# Substitutions in a nanobody against a thioredoxin family protein

A phenylalanine on a strand, close to glutamates on a neighbouring helix, marks the binding site on this thioredoxin family protein from Erysipelotrichaceae. The binder is a nanobody (VHH). All structures and binding effects here are model predictions, and experiments might show something different.

Target sequence: MKQIHTLEEVNQLKNSTKPVVFLWSANWCPDCLYLVPFLDQIEKDNPDFDFYKLDRDELLDEAIDQEILGIPSFTVFKNSKEIGRFVSKLRKTPQEIQEFLNSVKEA

Starting nanobody: QLQLQESGPGLVKPSETLSLTCTVSGGSTSNRFFAWGWIRQPPGKGLEWIGHIYSDGTAYYNPSLENRVTISVDTSKNQFSLKLSSVTAADTAVYYCARGLDMGGGGLRVNFSYRGQGTLVTVSS

Computed backbone of the complex, before any changes:
Amino acid sequence: MKQIHTLEEVNQLKNSTKPVVFLWSANWCPDCLYLVPFLDQIEKDNPDFDFYKLDRDELLDEAIDQEILGIPSFTVFKNSKEIGRFVSKLRKTPQEIQEFLNSVKEA
Amino acid sequence: QLQLQESGPGLVKPSETLSLTCTVSGGSTSNRFFAWGWIRQPPGKGLEWIGHIYSDGTAYYNPSLENRVTISVDTSKNQFSLKLSSVTAADTAVYYCARGLDMGGGGLRVNFSYRGQGTLVTVSS
Repeated sequence: MKQIHTLEEVNQLKNSTKPVVFLWSANWCPDCLYLVPFLDQIEKDNPDFDFYKLDRDELLDEAIDQEILGIPSFTVFKNSKEIGRFVSKLRKTPQEIQEFLNSVKEA
Repeated sequence: QLQLQESGPGLVKPSETLSLTCTVSGGSTSNRFFAWGWIRQPPGKGLEWIGHIYSDGTAYYNPSLENRVTISVDTSKNQFSLKLSSVTAADTAVYYCARGLDMGGGGLRVNFSYRGQGTLVTVSS
């Protein structure tokens, strides 16, 4: 999963006509580390989305603007509009993430 | 394509119960990542949140209305509903059903950016 590092990249990707998934993470977060082995398969199983990993501490102003109240968390944008979110402080399983991505495709 | 359609009587007598149904198509009320809500706009006033419900039946209500309001979801029919009891002329409004994003604050905080066309309900003798 490609990591992005700048607000310019974030703002450009929000404008995509293809839905973009932002994974909000940090290297010190145990629940974020739990997901690492599953991320490549999640991405491969969902070719209708483009996936990008963001470090919450590196992009803190954007995390505040998106109201990222915990990690790991997911936000989804299309055409500059937020079309889905799975935001909490809780661990998220691959099954729950797949259910979430399916729910966004229905929208 | 998601569509939300309000249905129900446009005229309700004072002291009776206002009852509306929202039919969802192009989406599913079983989707636990969205909240299903009711919002109203009295004539010449701003939008007022009435309440919302999740697919598991957990509901949240505006404290000013909570003693008169019930929201229900029927996932088998892909519908959710509003009942507002003991209505007065103050309950005359355009009523909207809406879908919202759960902002992660325990289910209470929801961003309702997708709503139906609305239906006018008049409370009158």

Numbering is sequential along each chain and follows no antibody scheme. In the starting model, CDR1 residue F33 rests against target F86, E99 and F100, while binder R32 forms salt bridges with target E96 and E99. From CDR3, L101 and M103 lie along the target strand spanning E82 to F86, and R109 pairs with target E67.

Each candidate adds substitutions to the incumbent, the best nanobody so far, and is compared with it. Substitutions carry forward only when a candidate becomes the incumbent.

## N31->Y + F34->P + D102->E

In CDR1, N31 packs against target S103 and hydrogen bonds to its backbone, while F34 contacts target A107. CDR3 residue D102 grazes target R85. The candidate comes out far behind in the prediction, with no reliable pose. Proline may distort the backbone beside binder F33, but its effect cannot be separated from the others.

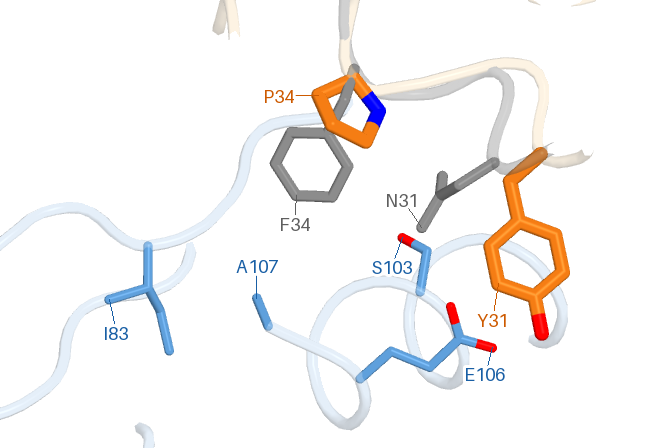
N31->Y + F34->P overlaid on the incumbent's pose near target S103 and A107, with old side chains gray, new ones orange and target residues blue. The close-ups each come from a single predicted structure, whose polar contacts are dashed; only those that persist from model to model count as bonds in the text.

## N31->F + D102->T

Binder N31 gives up the amide that bonds to target S103, and D102, at the fringe of target R85, loses its charge. This pair is predicted to destabilize the complex greatly. The model cannot place the candidate with confidence, so a poor fit of the rigid ring beside target S103 is only a possibility.

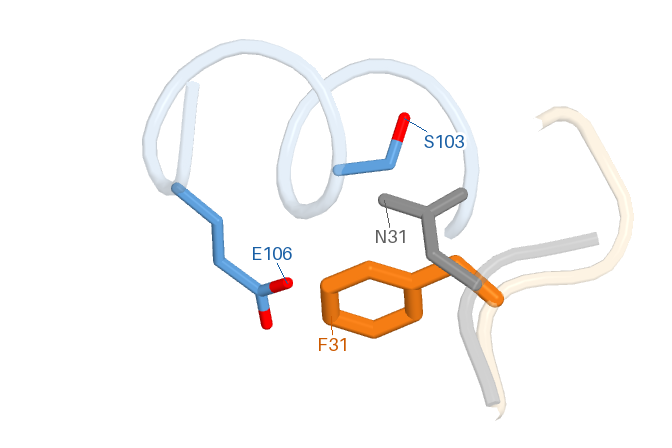
N31->F overlaid on the incumbent's pose, beside target S103 and E106.

## F33->G + R99->T

Glycine removes the binder ring that lies against target F86, E99 and F100, and threonine replaces a CDR3 arginine that brushes target A107. The candidate is expected to be a much weaker binder. No dependable pose emerges. Lost aromatic packing is the likelier cause, although binder R99 could also support its own loop.

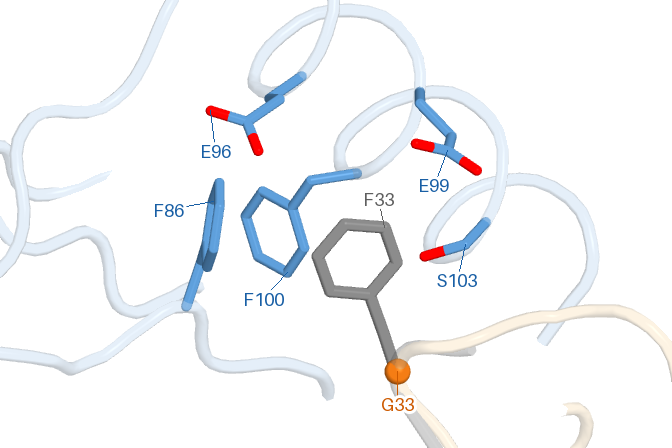
F33->G superimposed on the incumbent's pose, with target F86, E99 and F100.

## S28->F + F33->L

CDR1 gains a ring at S28, which skims target E106, and loses one at F33, opposite target F86 and F100. The prediction puts this candidate far behind and leaves its placement uncertain. Leucine is hydrophobic but may be a poor replacement for a flat aromatic face; the added bulk at position 28 could also contribute.

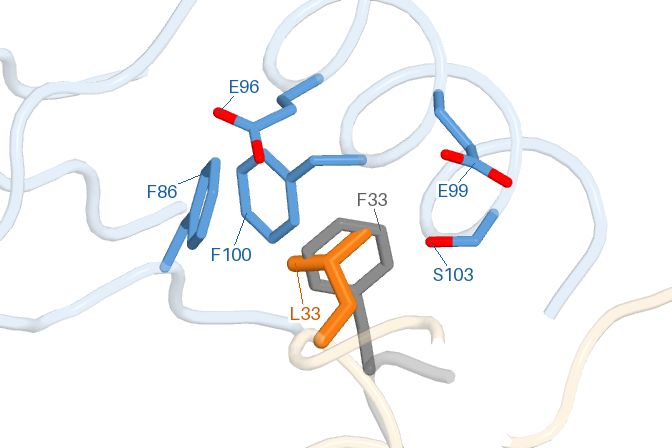
F33->L among target F86, E96, E99 and F100.

## N31->S + F34->Y + L108->R

Binder N31, the partner of target S103, shortens, and F34, against target A107, gains a hydroxyl. CDR3 residue L108, with no persistent target contact, becomes charged. A weaker binder is expected. Without a trustworthy pose, the contacts cannot say which substitution is responsible.

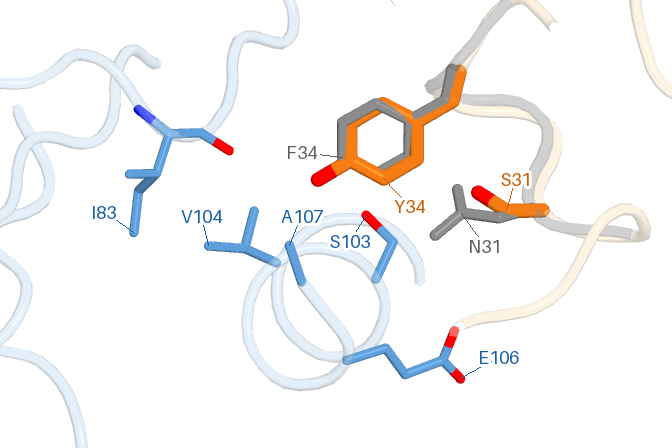
N31->S + F34->Y overlaid on the incumbent's pose, near target I83, S103 and A107.

## N31->P + R109->S

These substitutions replace two polar partners of the target: N31, bonded to target S103, and R109, paired with target E67. Together they are predicted to destabilize the complex severely, and no clear arrangement is found. Serine cannot form the salt bridge and proline restricts the CDR1 backbone, so either may be costly.

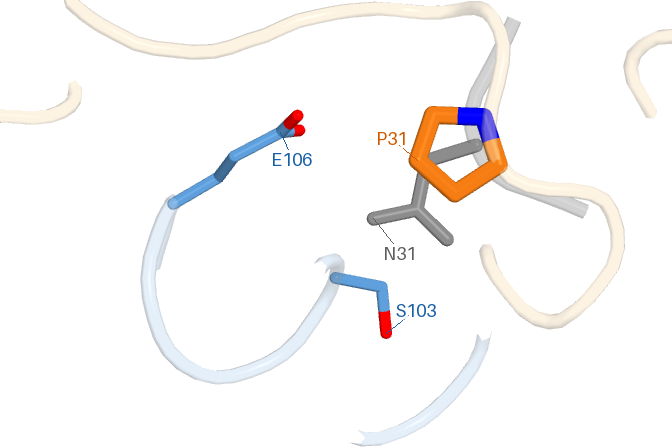
N31->P placed on the incumbent's pose, with target S103 and E106.

## F33->T + G104->Y

A small polar residue replaces the binder ring facing target F86 and F100. Tyrosine replaces CDR3 residue G104, which lightly touches target L69 and V87. The candidate comes out far behind in the prediction and lacks a settled pose. Another loss involving F33 suggests that its ring matters, though crowding or stiffening CDR3 may add to the damage.

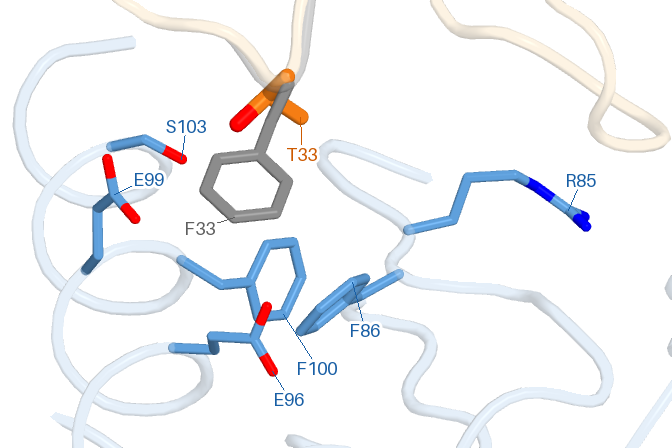
F33->T overlaid on the incumbent's pose, facing target F86, E99 and F100.

## A59->T + M103->Y + R109->Q

CDR2 residue A59 makes no regular target contact, whereas binder M103 lies against target R85 and binder R109 pairs with target E67. This combination is expected to be a far weaker binder. Its geometry is unresolved. Losing the charge opposite E67 is a plausible cause, as with R109->S, but neither candidate isolates it.

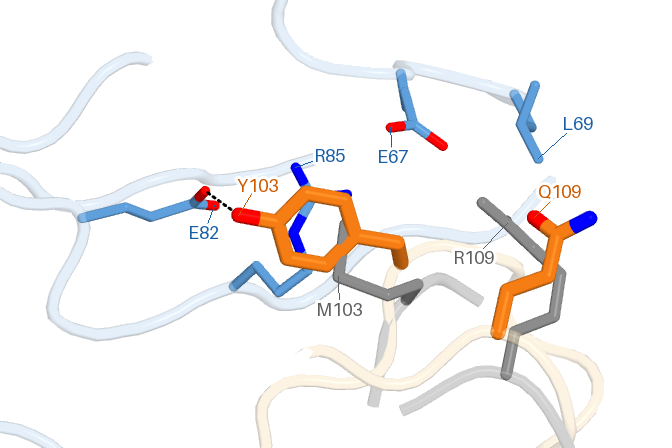
M103->Y + R109->Q with target E67, L69, E82 and R85.

## G26->Q + N111->R

CDR1 residue G26 only grazes target E106, and CDR3 residue N111 has no lasting partner on the target. The substitutions are predicted to stabilize the complex, and the candidate becomes the incumbent.

Binder Q26 remains peripheral, but R111 forms a salt bridge with target E82. Recruiting an unused position to meet an acidic residue probably explains the gain, apparently outweighing repulsion from the nearby positive charge of target R85.

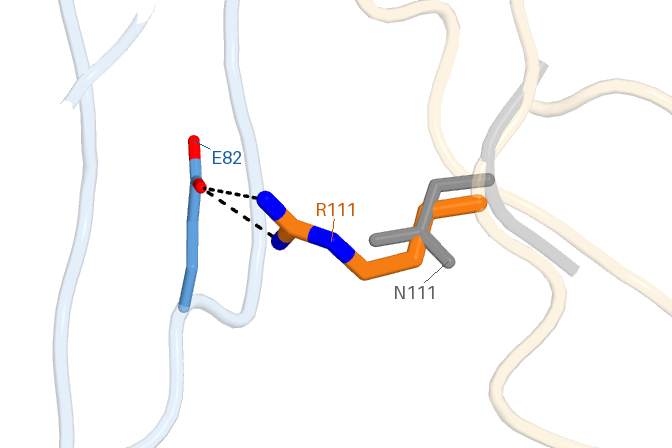
N111->R beside target E82.

## N31->M + Y114->V

Methionine replaces the binder asparagine bonded to the backbone of target S103. Valine replaces Y114, a CDR3 residue without steady target contact. The candidate comes out ahead in the prediction, and both substitutions carry forward.

The pose shifts, with M31 packing against target E99 and V114 still off the interface. Binder R32 loses its packing and salt bridge with E99, but reaches target F86 and L90 and hydrogen bonds to the backbone of target R91. Binder L101 releases target E82. Flexible methionine may permit a useful rearrangement of CDR1, although an indirect effect of V114 is possible. The original hydrogen bond appears dispensable.

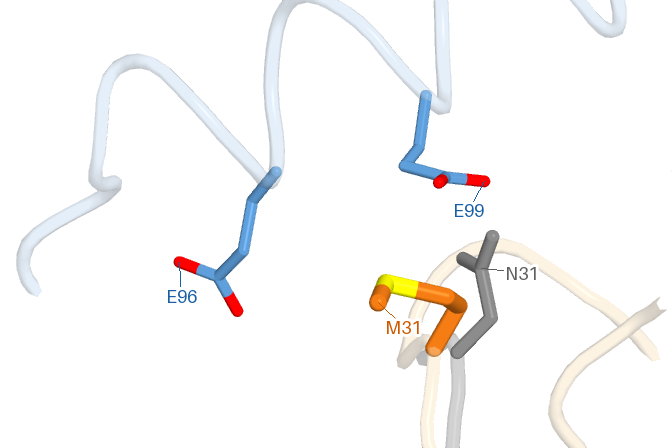
N31->M near target E96 and E99, with the previous binder overlaid on the new pose.

## Q26->G + M31->S + M103->F

Binder Q26, now without a steady contact, reverts to glycine, and M31, against target E99, becomes serine. Binder M103, which in this pose contacts target E82 and I83, becomes aromatic. The result is expected to be a stronger binder and takes over as incumbent.

The pose shifts again. S31 hydrogen bonds to target S103, and binder F103 packs against target E67 and R85. Binder R32 recovers its salt bridge with target E99 while leaving F86, L90 and R91, and binder L101 gains target E82 and I83. An aromatic face can lie well against arginine, which may favor F103, but the renewed polar contacts of CDR1 could matter as much. Serine at position 31 also appears in an earlier losing candidate, so the accompanying substitutions seem important.

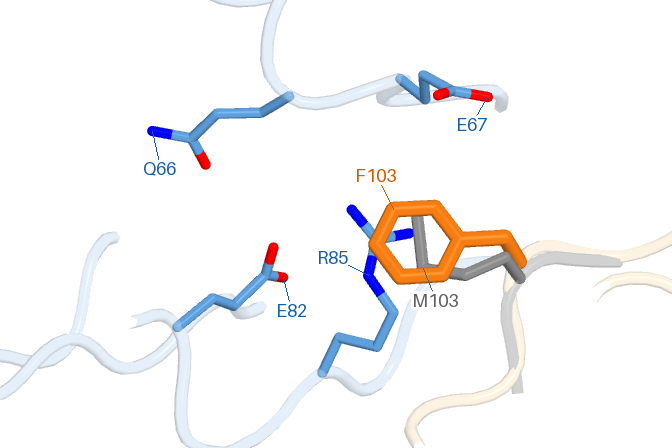
M103->F with target Q66, E67, E82 and R85, the previous binder superimposed on the new pose.

## F34->V + L101->D + D102->E

In the incumbent, F34 rests on target S103, L101 covers target E82, I83, G84 and R85, and D102 brushes R85. Replacing all three is predicted to destabilize the complex greatly. No convincing pose remains. Aspartate at position 101 would trade hydrophobic packing for a negative charge near target E82, a likely penalty that the smaller residue at 34 may compound.

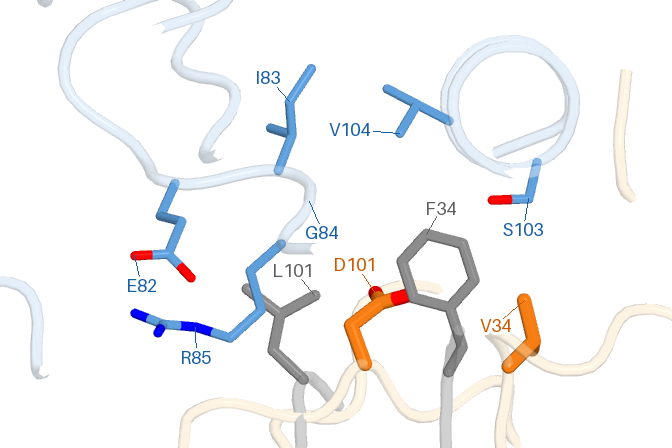
F34->V + L101->D with target E82, I83, G84, R85 and S103.

## F34->M + L101->K + S113->T

Binder L101, lying along the target strand, now takes a positive charge. F34, against target S103, becomes methionine, and CDR3 residue S113, just reaching target E82, becomes threonine. In the prediction, the candidate comes out far behind.

In a shifted pose, K101 leaves the strand and hydrogen bonds to the backbone of target S103, V104 and E106. M34 contacts target S103 and E106, and T113 bonds to the backbone of target A107. Other contacts also form, but binder S31, R32 and F103 lose their respective links to target S103, E99 and E67. The new hydrogen bonds seem a poor exchange for the lost packing and charge pairing.

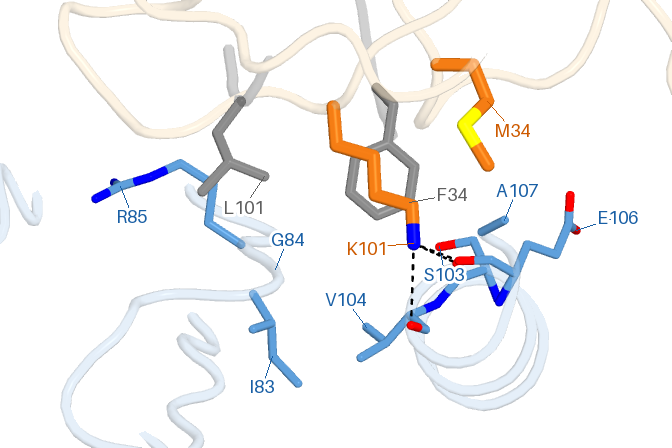
F34->M + L101->K with target G84, S103, V104 and E106.

## D102->G + F103->Y + G105->A

All three positions lie in CDR3: D102 skims target R85, F103 lies against target E67 and R85, and G105 has no consistent partner. A much weaker binder is expected.

As the pose shifts, G102 forms a backbone-to-backbone hydrogen bond with target R85, Y103 moves to target E82, and A105 grazes target E67. Binder L101 exchanges target E82 for F100 and V104. Binder R32 reaches target L90 but loses its E99 salt bridge, and the bond from S31 to target S103 disappears. The added hydroxyl or altered loop flexibility may pull the binder out of register.

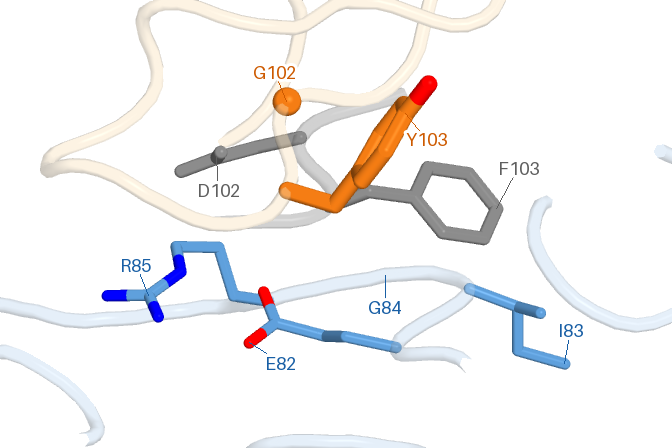
D102->G + F103->Y along target E82 to R85, with the incumbent overlaid on the new pose.

## F34->Y + S113->Q

Binder F34, against target S103, gains a hydroxyl, while S113, at the edge of target E82, grows longer. These modest chemical changes are predicted to destabilize the complex sharply, leaving no reliable pose. Both candidates containing Y34 lose, suggesting that the hydroxyl is poorly accommodated, though neither tests it alone.

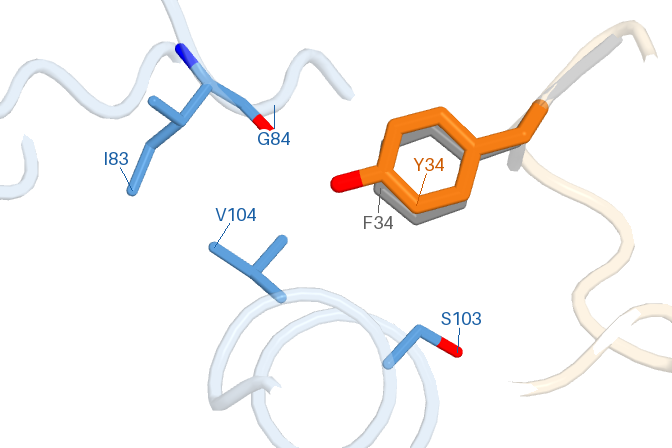
F34->Y overlaid on the incumbent's pose, near target I83, G84, S103 and V104.

## R32->N + F103->Q

Neutral amides replace binder R32, paired with target E96 and E99, and binder F103, packed against target E67 and R85. The candidate falls far behind in the prediction. It adopts a different pose, with N32 against target L69 and Q103 against target W28. Removing contacts from both loops probably leaves too little to hold the original arrangement.

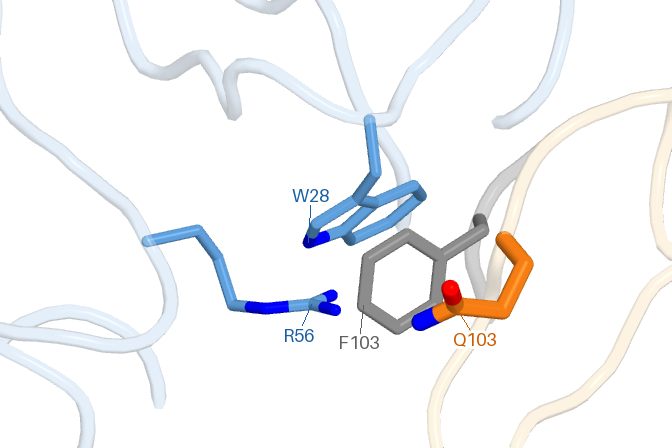
F103->Q near target W28 and R56, with the incumbent superimposed on the new pose.

## R32->S + F103->H

Serine removes the binder's charge opposite target E96 and E99, and histidine puts a smaller, polar ring at the position facing target E67 and R85. This candidate is expected to be a far weaker binder, and its placement is uncertain. Keeping a ring at 103 appears insufficient, whether because histidine packs less well or because the salt bridges are gone.

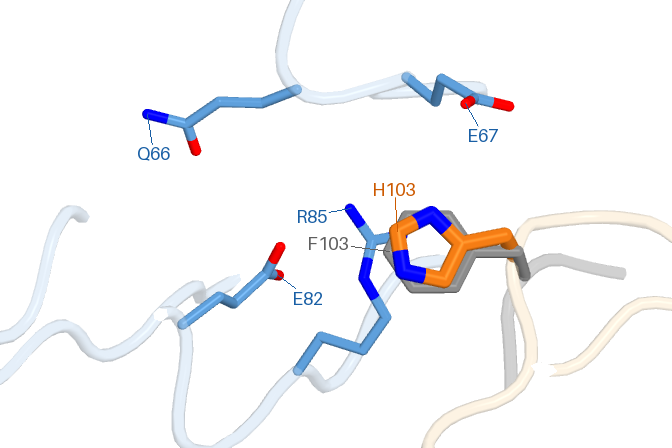
F103->H placed on the incumbent's pose, with target Q66, E67, E82 and R85.

## G26->Y + F33->R + F103->W

Large rings replace binder G26, which brushes target E106 and A107, and binder F103, against target E67 and R85. Arginine replaces F33 opposite target F86, E99 and F100. The prediction leaves the candidate far behind, without a dependable pose. Burying a charge against the target's phenylalanines is probably unfavorable, and the larger rings may add crowding.

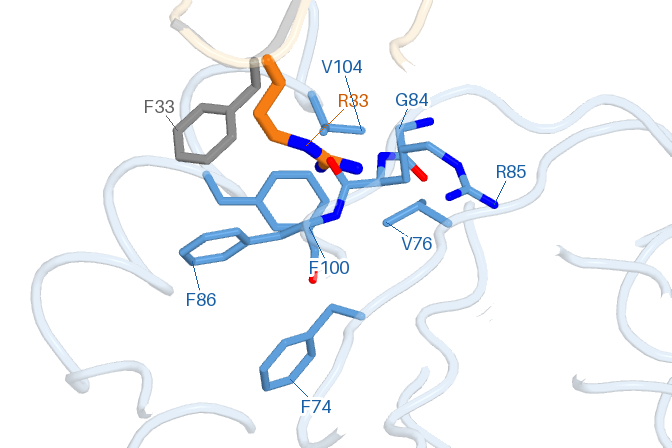
F33->R overlaid on the incumbent's pose, with target F74, V76, F86 and F100.

## The final design and what the target favors

The best design overall is the incumbent formed by Q26->G + M31->S + M103->F. Relative to the start it carries N31->S + M103->F + N111->R + Y114->V. It is expected to be a much stronger binder than the starting nanobody, and its interface is modelled with confidence.

Final sequence: QLQLQESGPGLVKPSETLSLTCTVSGGSTSSRFFAWGWIRQPPGKGLEWIGHIYSDGTAYYNPSLENRVTISVDTSKNQFSLKLSSVTAADTAVYYCARGLDFGGGGLRVRFSVRGQGTLVTVSS

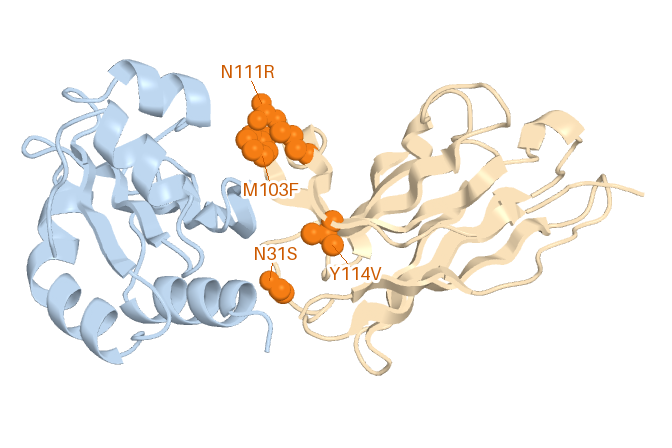
The final complex, with the target pale blue, the binder pale orange and side chains that differ from the start as orange spheres.

The predictions favor a hydrophobic centre: binder F33 against target F86, E99 and F100, binder L101 along the target strand from E82 to R85, and phenylalanines at binder positions 34 and 103, the first against target S103 and the second against target E67 and R85.

Around that centre, they favor arginines facing the target's glutamates. Binder R32 pairs with target E96 and E99, and binder R109 and R111 both pair with target E67 in the final model, although R111 first pairs with target E82. Binder position 31 is more adaptable, accepting a small hydrogen-bonding serine or, in a shifted pose, methionine.

Because every candidate combines substitutions, preferences at single positions remain inferences. Within that limit, the predictions favor keeping the F33 and F34 rings and the interface arginines, while avoiding either charge at binder position 101, polar substitutions at 34 and 103, aromatic residues at 31, and proline at 31 or 34.